Substitutions in a nanobody against a Syntrophomonas protein

Our target is the putative Se/S carrier protein-like domain-containing protein from Syntrophomonas.

Target sequence: MSNELLRSNNYALLTFASTSHALKAEKLLKSRQADFLVIPTLREISTSCGLSIKIAPANLLDYYNYLSGNKVLIEGTYQVAKEGKKNRVEQIQV

Starting nanobody, numbered sequentially along the chain: DVQLQASGGGSVQAGGSLRLSCVASQNIDSLNFMGWYRQVPGSQRERVALIGKGFTINAGSVEGRFTISRDNAKNSIYLQMNNLKPEDSAVYYCRANAFGQYWGQGTQVTVSS

Every structure and binding outcome here is a computational prediction, and none comes from an assay.

We begin with K53R in the nanobody's CDR2, where Lys53 has no lasting contact with the target. The predicted stability of the complex is essentially unchanged, so the starting design remains the incumbent, our best so far. Arg53 only brushes the target's Ala58, and trading one long, positive side chain for another apparently adds little.

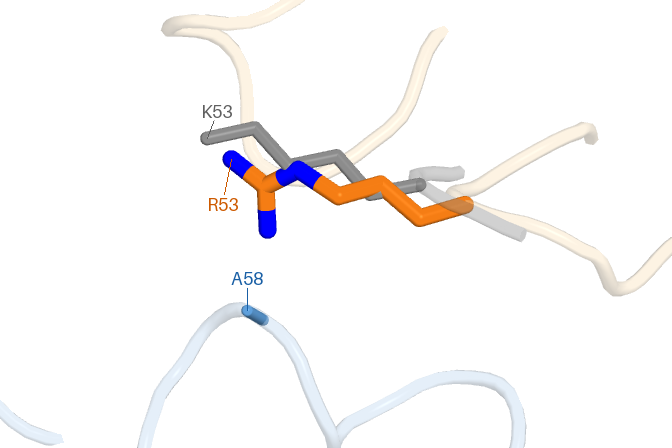
K53R beside target Ala58, with the old side chain in gray, the new one in orange and target residues in blue. In every panel, a dashed line is a polar contact in that particular model; the text goes by what most predictions agree on, which may be fewer bonds.

Round two is N97H+A98V in CDR3, where Asn97 grazes the target's Ile92 and Ala98 its Gln79. The pair is predicted to destabilize the complex and is dropped. No reliable bound structure emerges, so contacts cannot tell us why.

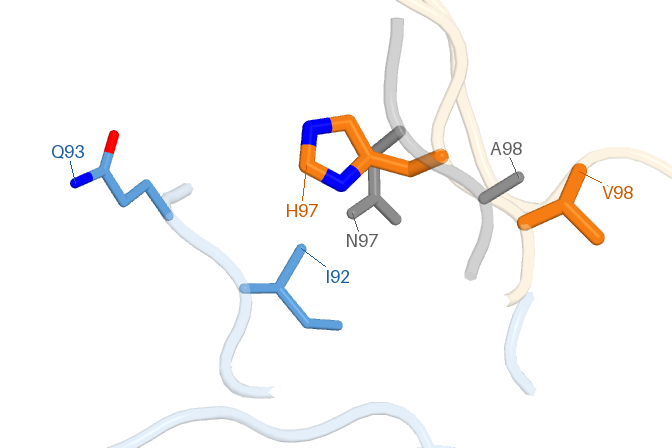
N97H+A98V with target Ile92 and Gln93.

Next comes F33I+Q101T. In CDR1, Phe33 rests against the target's Leu61 and Ile92, while Gln101 in CDR3 skims its Gln91 and Ile92. Predicted stability holds about level, and the incumbent stays. Ile33 settles against target Leu60, and Thr101 still skims Gln91. One hydrophobic contact may be standing in for another.

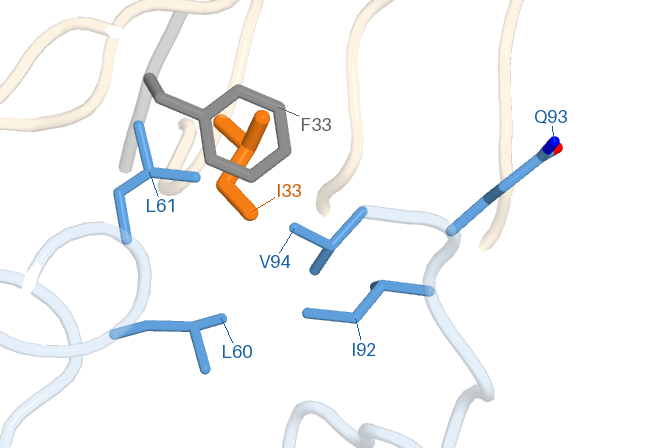
F33I among target Leu60, Leu61 and Ile92.

Round four tries N32L+I57D. Asn32 in CDR1 hydrogen-bonds to the target's Gln79, and Ile57 in CDR2 lies against its Leu61 and Asn65. Together the substitutions are predicted to destabilize the complex, so we keep neither. The binding geometry is uncertain, but leucine cannot make that side-chain hydrogen bond, and aspartate puts a negative charge near a hydrophobic residue. Either could be costly.

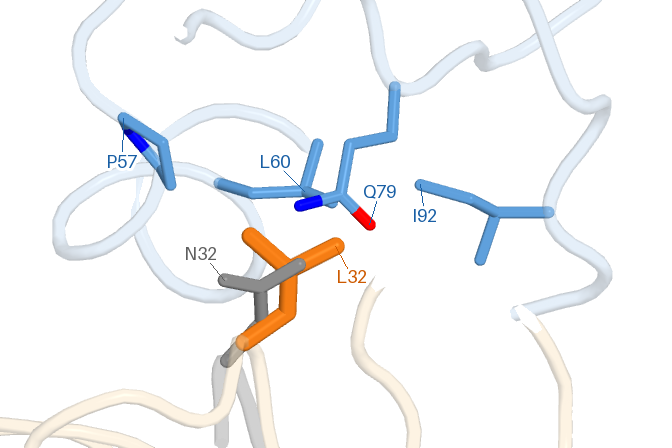
N32L with target Pro57, Leu60, Gln79 and Ile92.

Now consider K53R+F55Y+A98Y. The nanobody's Lys53 has no steady partner, Phe55 in CDR2 covers target Leu61, Asp62 and Asn65 along a helix, and Ala98 just reaches target Gln79. This combination is predicted to stabilize the complex and becomes the incumbent. Arg53 now leans on target Ala58, Tyr55 keeps the helix contacts and adds a hydrogen bond to Asn65, and Tyr98 lies against Gln79. The larger side chains plausibly fill out the interface. We cannot divide the credit, though K53R alone made little difference.

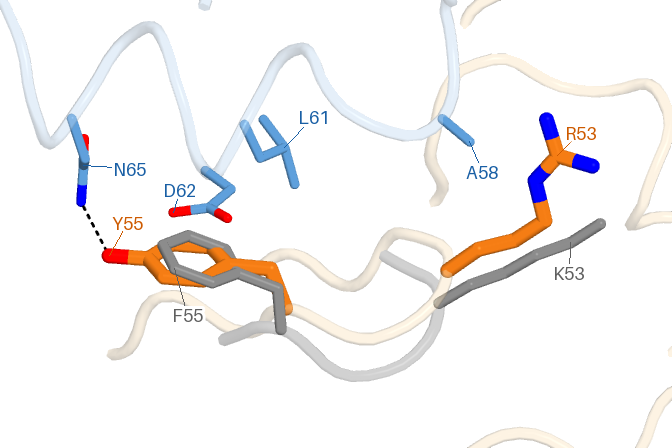
F55Y and K53R with target Ala58, Leu61, Asp62 and Asn65.

Round six is F99H in CDR3. Phe99 nestles among the target's Gln79, Val80, Ala81, Arg88 and Glu90, with a backbone hydrogen bond to Gln79. The prediction is a strongly destabilized complex, and Phe99 stays. The variant cannot be placed with confidence, but a smaller, more polar ring probably covers these target strands less well.

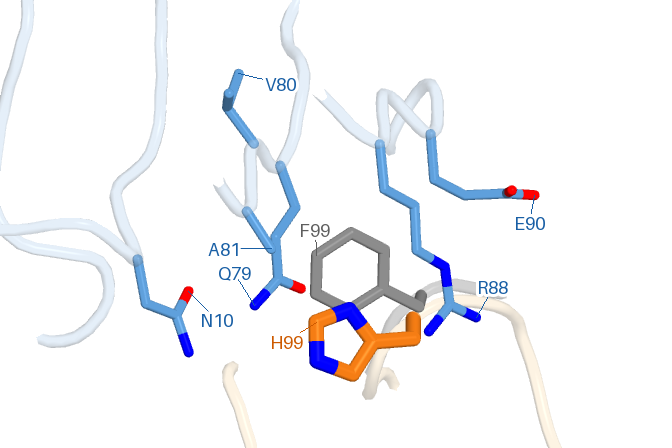
F99H laid onto the earlier design's pose, with target Gln79, Val80, Ala81, Arg88 and Glu90.

In CDR1 we try N32L+F33Y. Asn32 bonds to the target's Gln79, and Phe33 now contacts its Leu60, Leu61 and Ile92. We set this pair aside, since it is predicted to destabilize the complex. Leu32 fits against target Pro57, Leu60, Gln79 and Ile92, while Tyr33 retains both leucines and hydrogen-bonds to the backbone of target Gln93. These contacts may not repay the lost bond to Gln79, although the tyrosine could also be responsible.

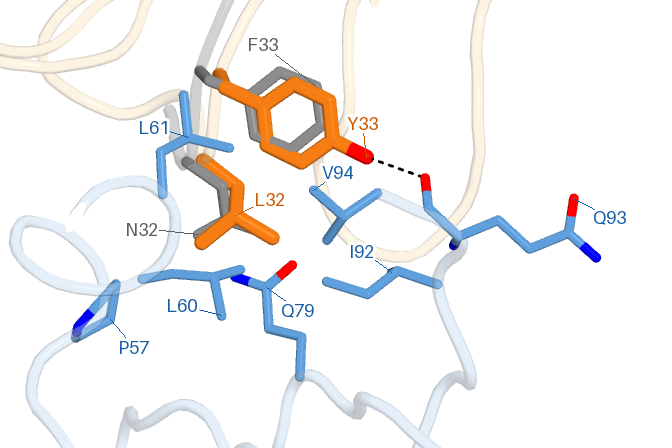
N32L+F33Y with target Leu60, Leu61, Gln79, Ile92 and Gln93.

What about N32Q, which lengthens the amide side chain bonded to target Gln79 by one carbon? It is predicted to destabilize the complex severely, and the incumbent stands. We have no trustworthy structure, but with the amide preserved, the likely problem is reach and geometry.

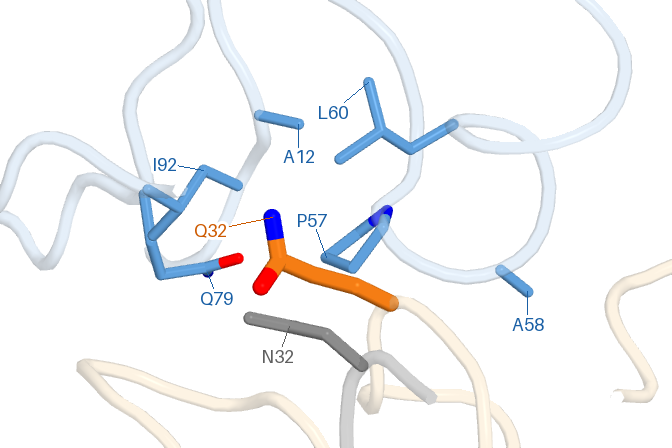
N32Q with target Pro57, Leu60, Gln79 and Ile92.

Round nine is D29S+Y55F. Asp29 in CDR1 has no persistent contact, while Tyr55 lies on the target helix and bonds to its Asn65. The computed effect is roughly neutral, so neither is adopted. Ser29 also finds no partner, and Phe55 keeps the packing without the hydrogen bond. This suggests that the ring matters more than its hydroxyl.

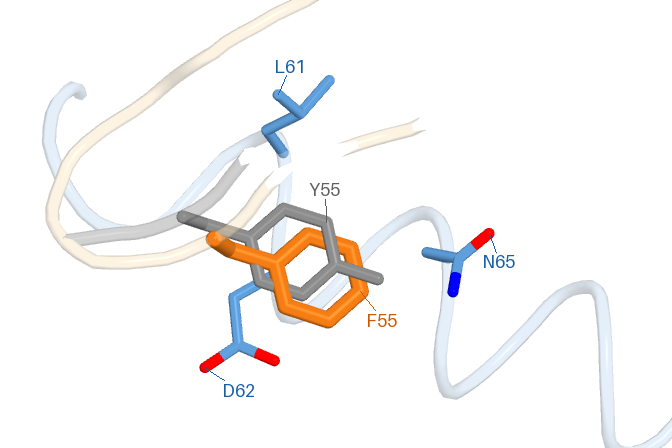
Y55F against target Leu61, Asp62 and Asn65.

With N32G, we remove the side chain that bonds to target Gln79. Glycine is predicted to destabilize the complex, so Asn32 remains. Gly32 only grazes target Pro57 and Ala58. Elsewhere, the nanobody's Ile57 and Asn97 gain packing against target Leu61 and Ile92 respectively, and Tyr55 loses its bond to Asn65. The missing amide and a more flexible loop could both contribute.

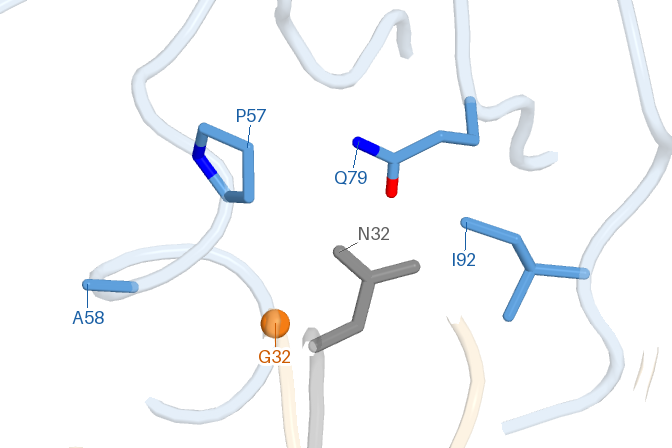
N32G with target Pro57, Ala58, Gln79 and Ile92.

Round eleven is N97Q in CDR3, where Asn97 makes only glancing contact with the target's Gln79 and Ile92. The substitution is predicted to stabilize the complex greatly, giving us a new incumbent. Gln97 packs against Ile92. The nanobody's Asn32 also gains contact with Ile92 and a hydrogen bond to the backbone of target Pro57, while Phe33 reaches target Val94. The extra carbon seems to close a gap and help CDR1 settle.

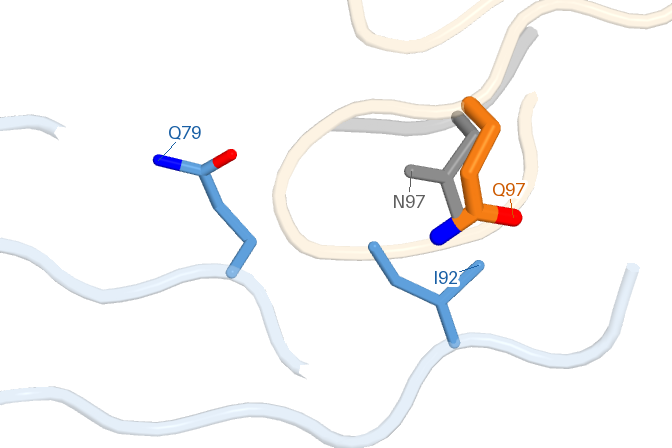
N97Q beside target Gln79 and Ile92.

Next is G52F+Y98F. Gly52 in CDR2 lightly touches the target's Leu61, and Tyr98 hydrogen-bonds to its Asn10 while resting on its Gln79. A large destabilization is predicted, and both are discarded. No dependable pose results. A bulky ring may not fit in glycine's place, and Phe98 lacks the hydroxyl for bonding, but we cannot separate these effects.

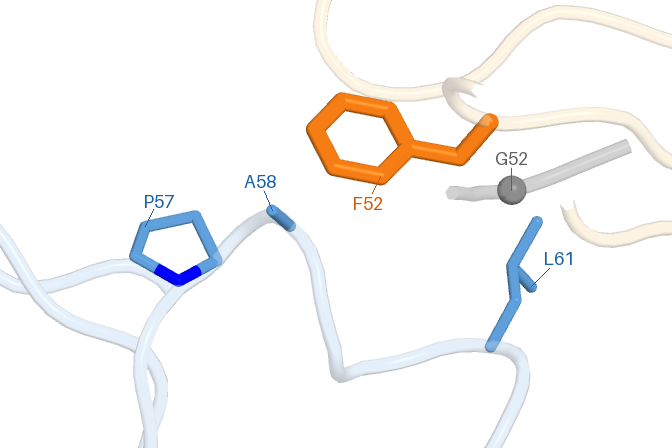
G52F with target Pro57, Ala58 and Leu61.

Round thirteen combines L31F+I51F+G52V. Leu31 in CDR1 skims the target's Pro57 and Ala58, while Ile51 and Gly52 in CDR2 skim its Leu61. The trio is predicted to destabilize the complex sharply and goes no further. Its placement is unresolved, but all three residues grow, so crowding or distorted loops are plausible causes.

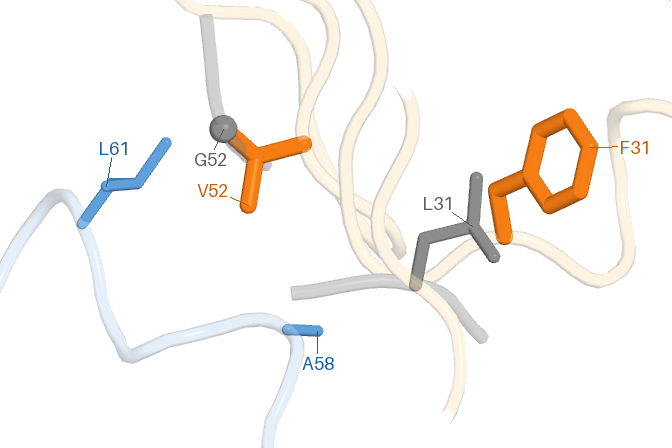
G52V and L31F with target Ala58 and Leu61.

We turn to L50M+I57R in CDR2. Leu50 contacts the target's Leu61 and Val94, and Ile57 also sits against Leu61. This pair is predicted to stabilize the complex substantially, and the variant takes over as incumbent. Met50 keeps Leu61, while Arg57 has no steady contact. The gains appear in CDR1: Asp29 meets target Ala58, the Ser30 backbone bonds to target Asn10, and Leu31 forms a backbone-to-backbone hydrogen bond with Ala58. Meanwhile, the nanobody's Asn32 and Arg95 lose their bonds to the target backbone, and Phe33 leaves Val94. The nanobody may be seating itself differently, since the local contacts do not explain the gain.

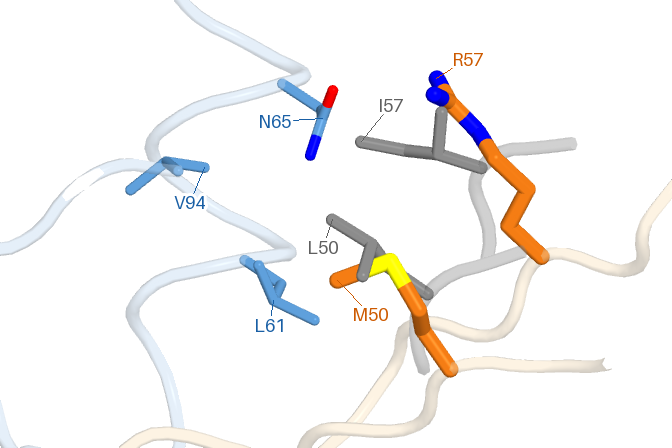
L50M+I57R with target Leu61, Asn65 and Val94.

Round fifteen is I51P, at a CDR2 residue that hardly reaches target Leu61. Proline is predicted to destabilize the complex markedly, so Ile51 stays. Pro51 has no lasting target contact, and CDR1 trades several interactions, losing the Ser30 bond to target Asn10 and the Asn32 packing on target Leu60. Proline restricts the backbone and lacks an amide hydrogen, so it may disturb the structure supporting the loops.

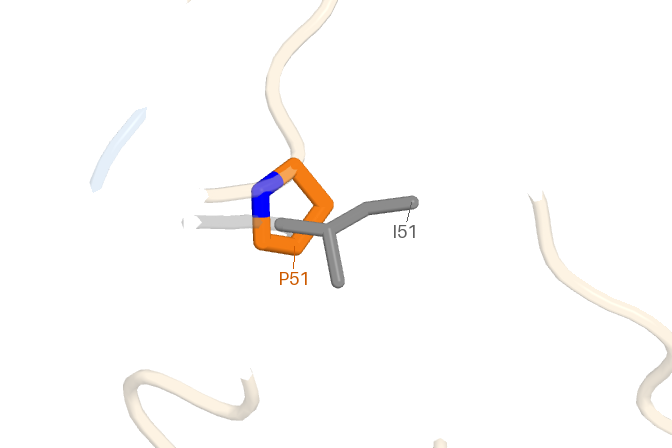
I51P with the old binder laid onto the new pose and no target residue close enough to draw.

Then comes D29E+G54H+Y98D. The nanobody's Asp29 rests on target Ala58, Gly54 in CDR2 grazes target Asp62, and Tyr98 covers target Asn10 and Gln79, bonding to the former. The complex is predicted to be heavily destabilized, and we keep the incumbent. His54 gains packing and a backbone hydrogen bond with Asp62, but Glu29 and Asp98 retain only faint contacts. Despite new contacts with target Val94, the nanobody's Ser30 and Leu31 lose their backbone bonds. Losing the tyrosine ring is a plausible cause, though it is not tested alone.

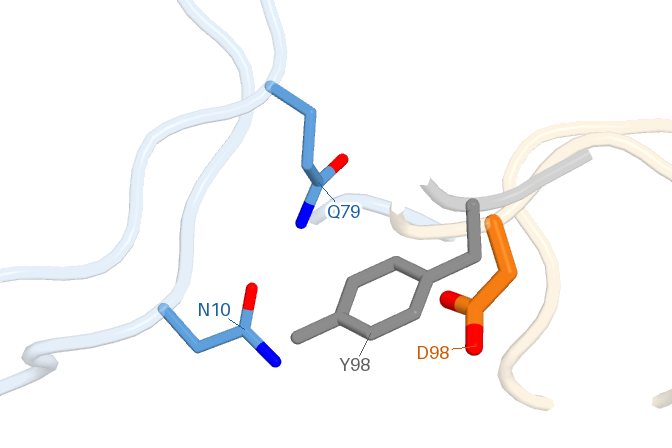
Y98D beside target Asn10 and Gln79.

Round seventeen is R53L+G100S. The nanobody's Arg53 lies against target Ala58, bonds with it backbone to backbone, and hydrogen-bonds to target Asn59. Gly100 in CDR3 brushes target Glu90. These substitutions are predicted to destabilize the complex greatly, and neither is kept. Without a reliable structure, we can only infer that leucine gives up arginine's polar reach, or that serine strains a turn suited to glycine.

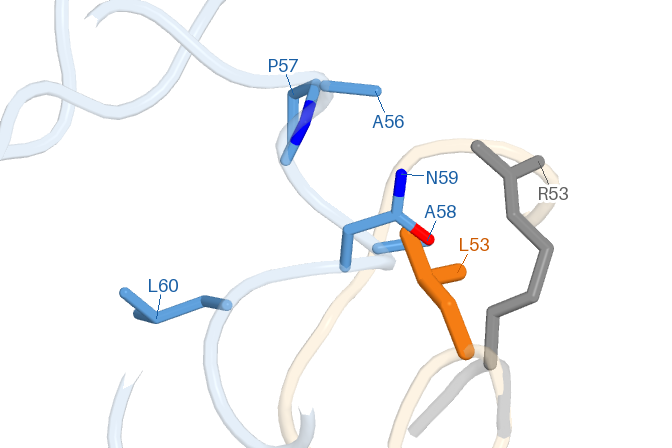
R53L laid onto the earlier design's pose, with target Pro57, Ala58 and Asn59.

The best design overall is therefore the incumbent from round fourteen, carrying L50M+K53R+F55Y+I57R+N97Q+A98Y. Its interface is modelled with confidence, and its complex is predicted to be far more stable than the starting one.

Final sequence: DVQLQASGGGSVQAGGSLRLSCVASQNIDSLNFMGWYRQVPGSQRERVAMIGRGYTRNAGSVEGRFTISRDNAKNSIYLQMNNLKPEDSAVYYCRAQYFGQYWGQGTQVTVSS

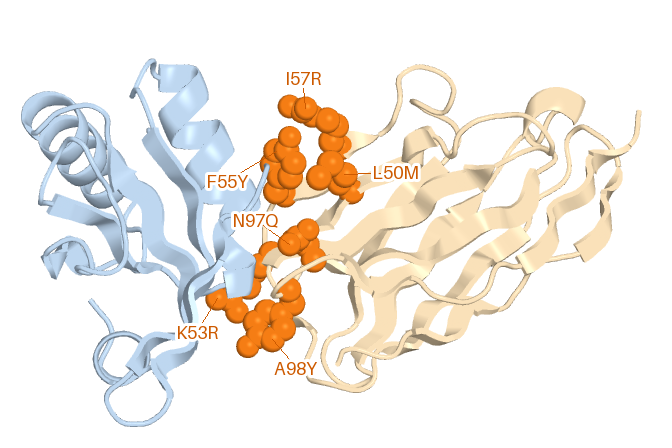
The whole final complex, with the target in pale blue, the nanobody in pale orange and side chains that differ from the start as orange spheres.

So what does this target want from a binder? In CDR3, the predictions favor Phe99 spread across the target's strands, Tyr98 against its Asn10 and Gln79, and Gln97 reaching its Ile92. In CDR1, they favor the short amide of Asn32 bonded to target Gln79, a hydrophobic residue at 33 by target Leu60 and Leu61, and a backbone placed to bond with target Asn10 and Ala58. In CDR2, they favor an aromatic ring at 55 on the target helix, Arg53 by target Ala58 and Asn59, and Met50 with Arg57, tested only as a pair.

The predictions argue against replacing the binder's Asn32, or putting histidine at 99 or proline at 51. More tentatively, because these substitutions came with others, they disfavor bulk at 52, aspartate at 57 or 98, and leucine at 53 together with serine at 100.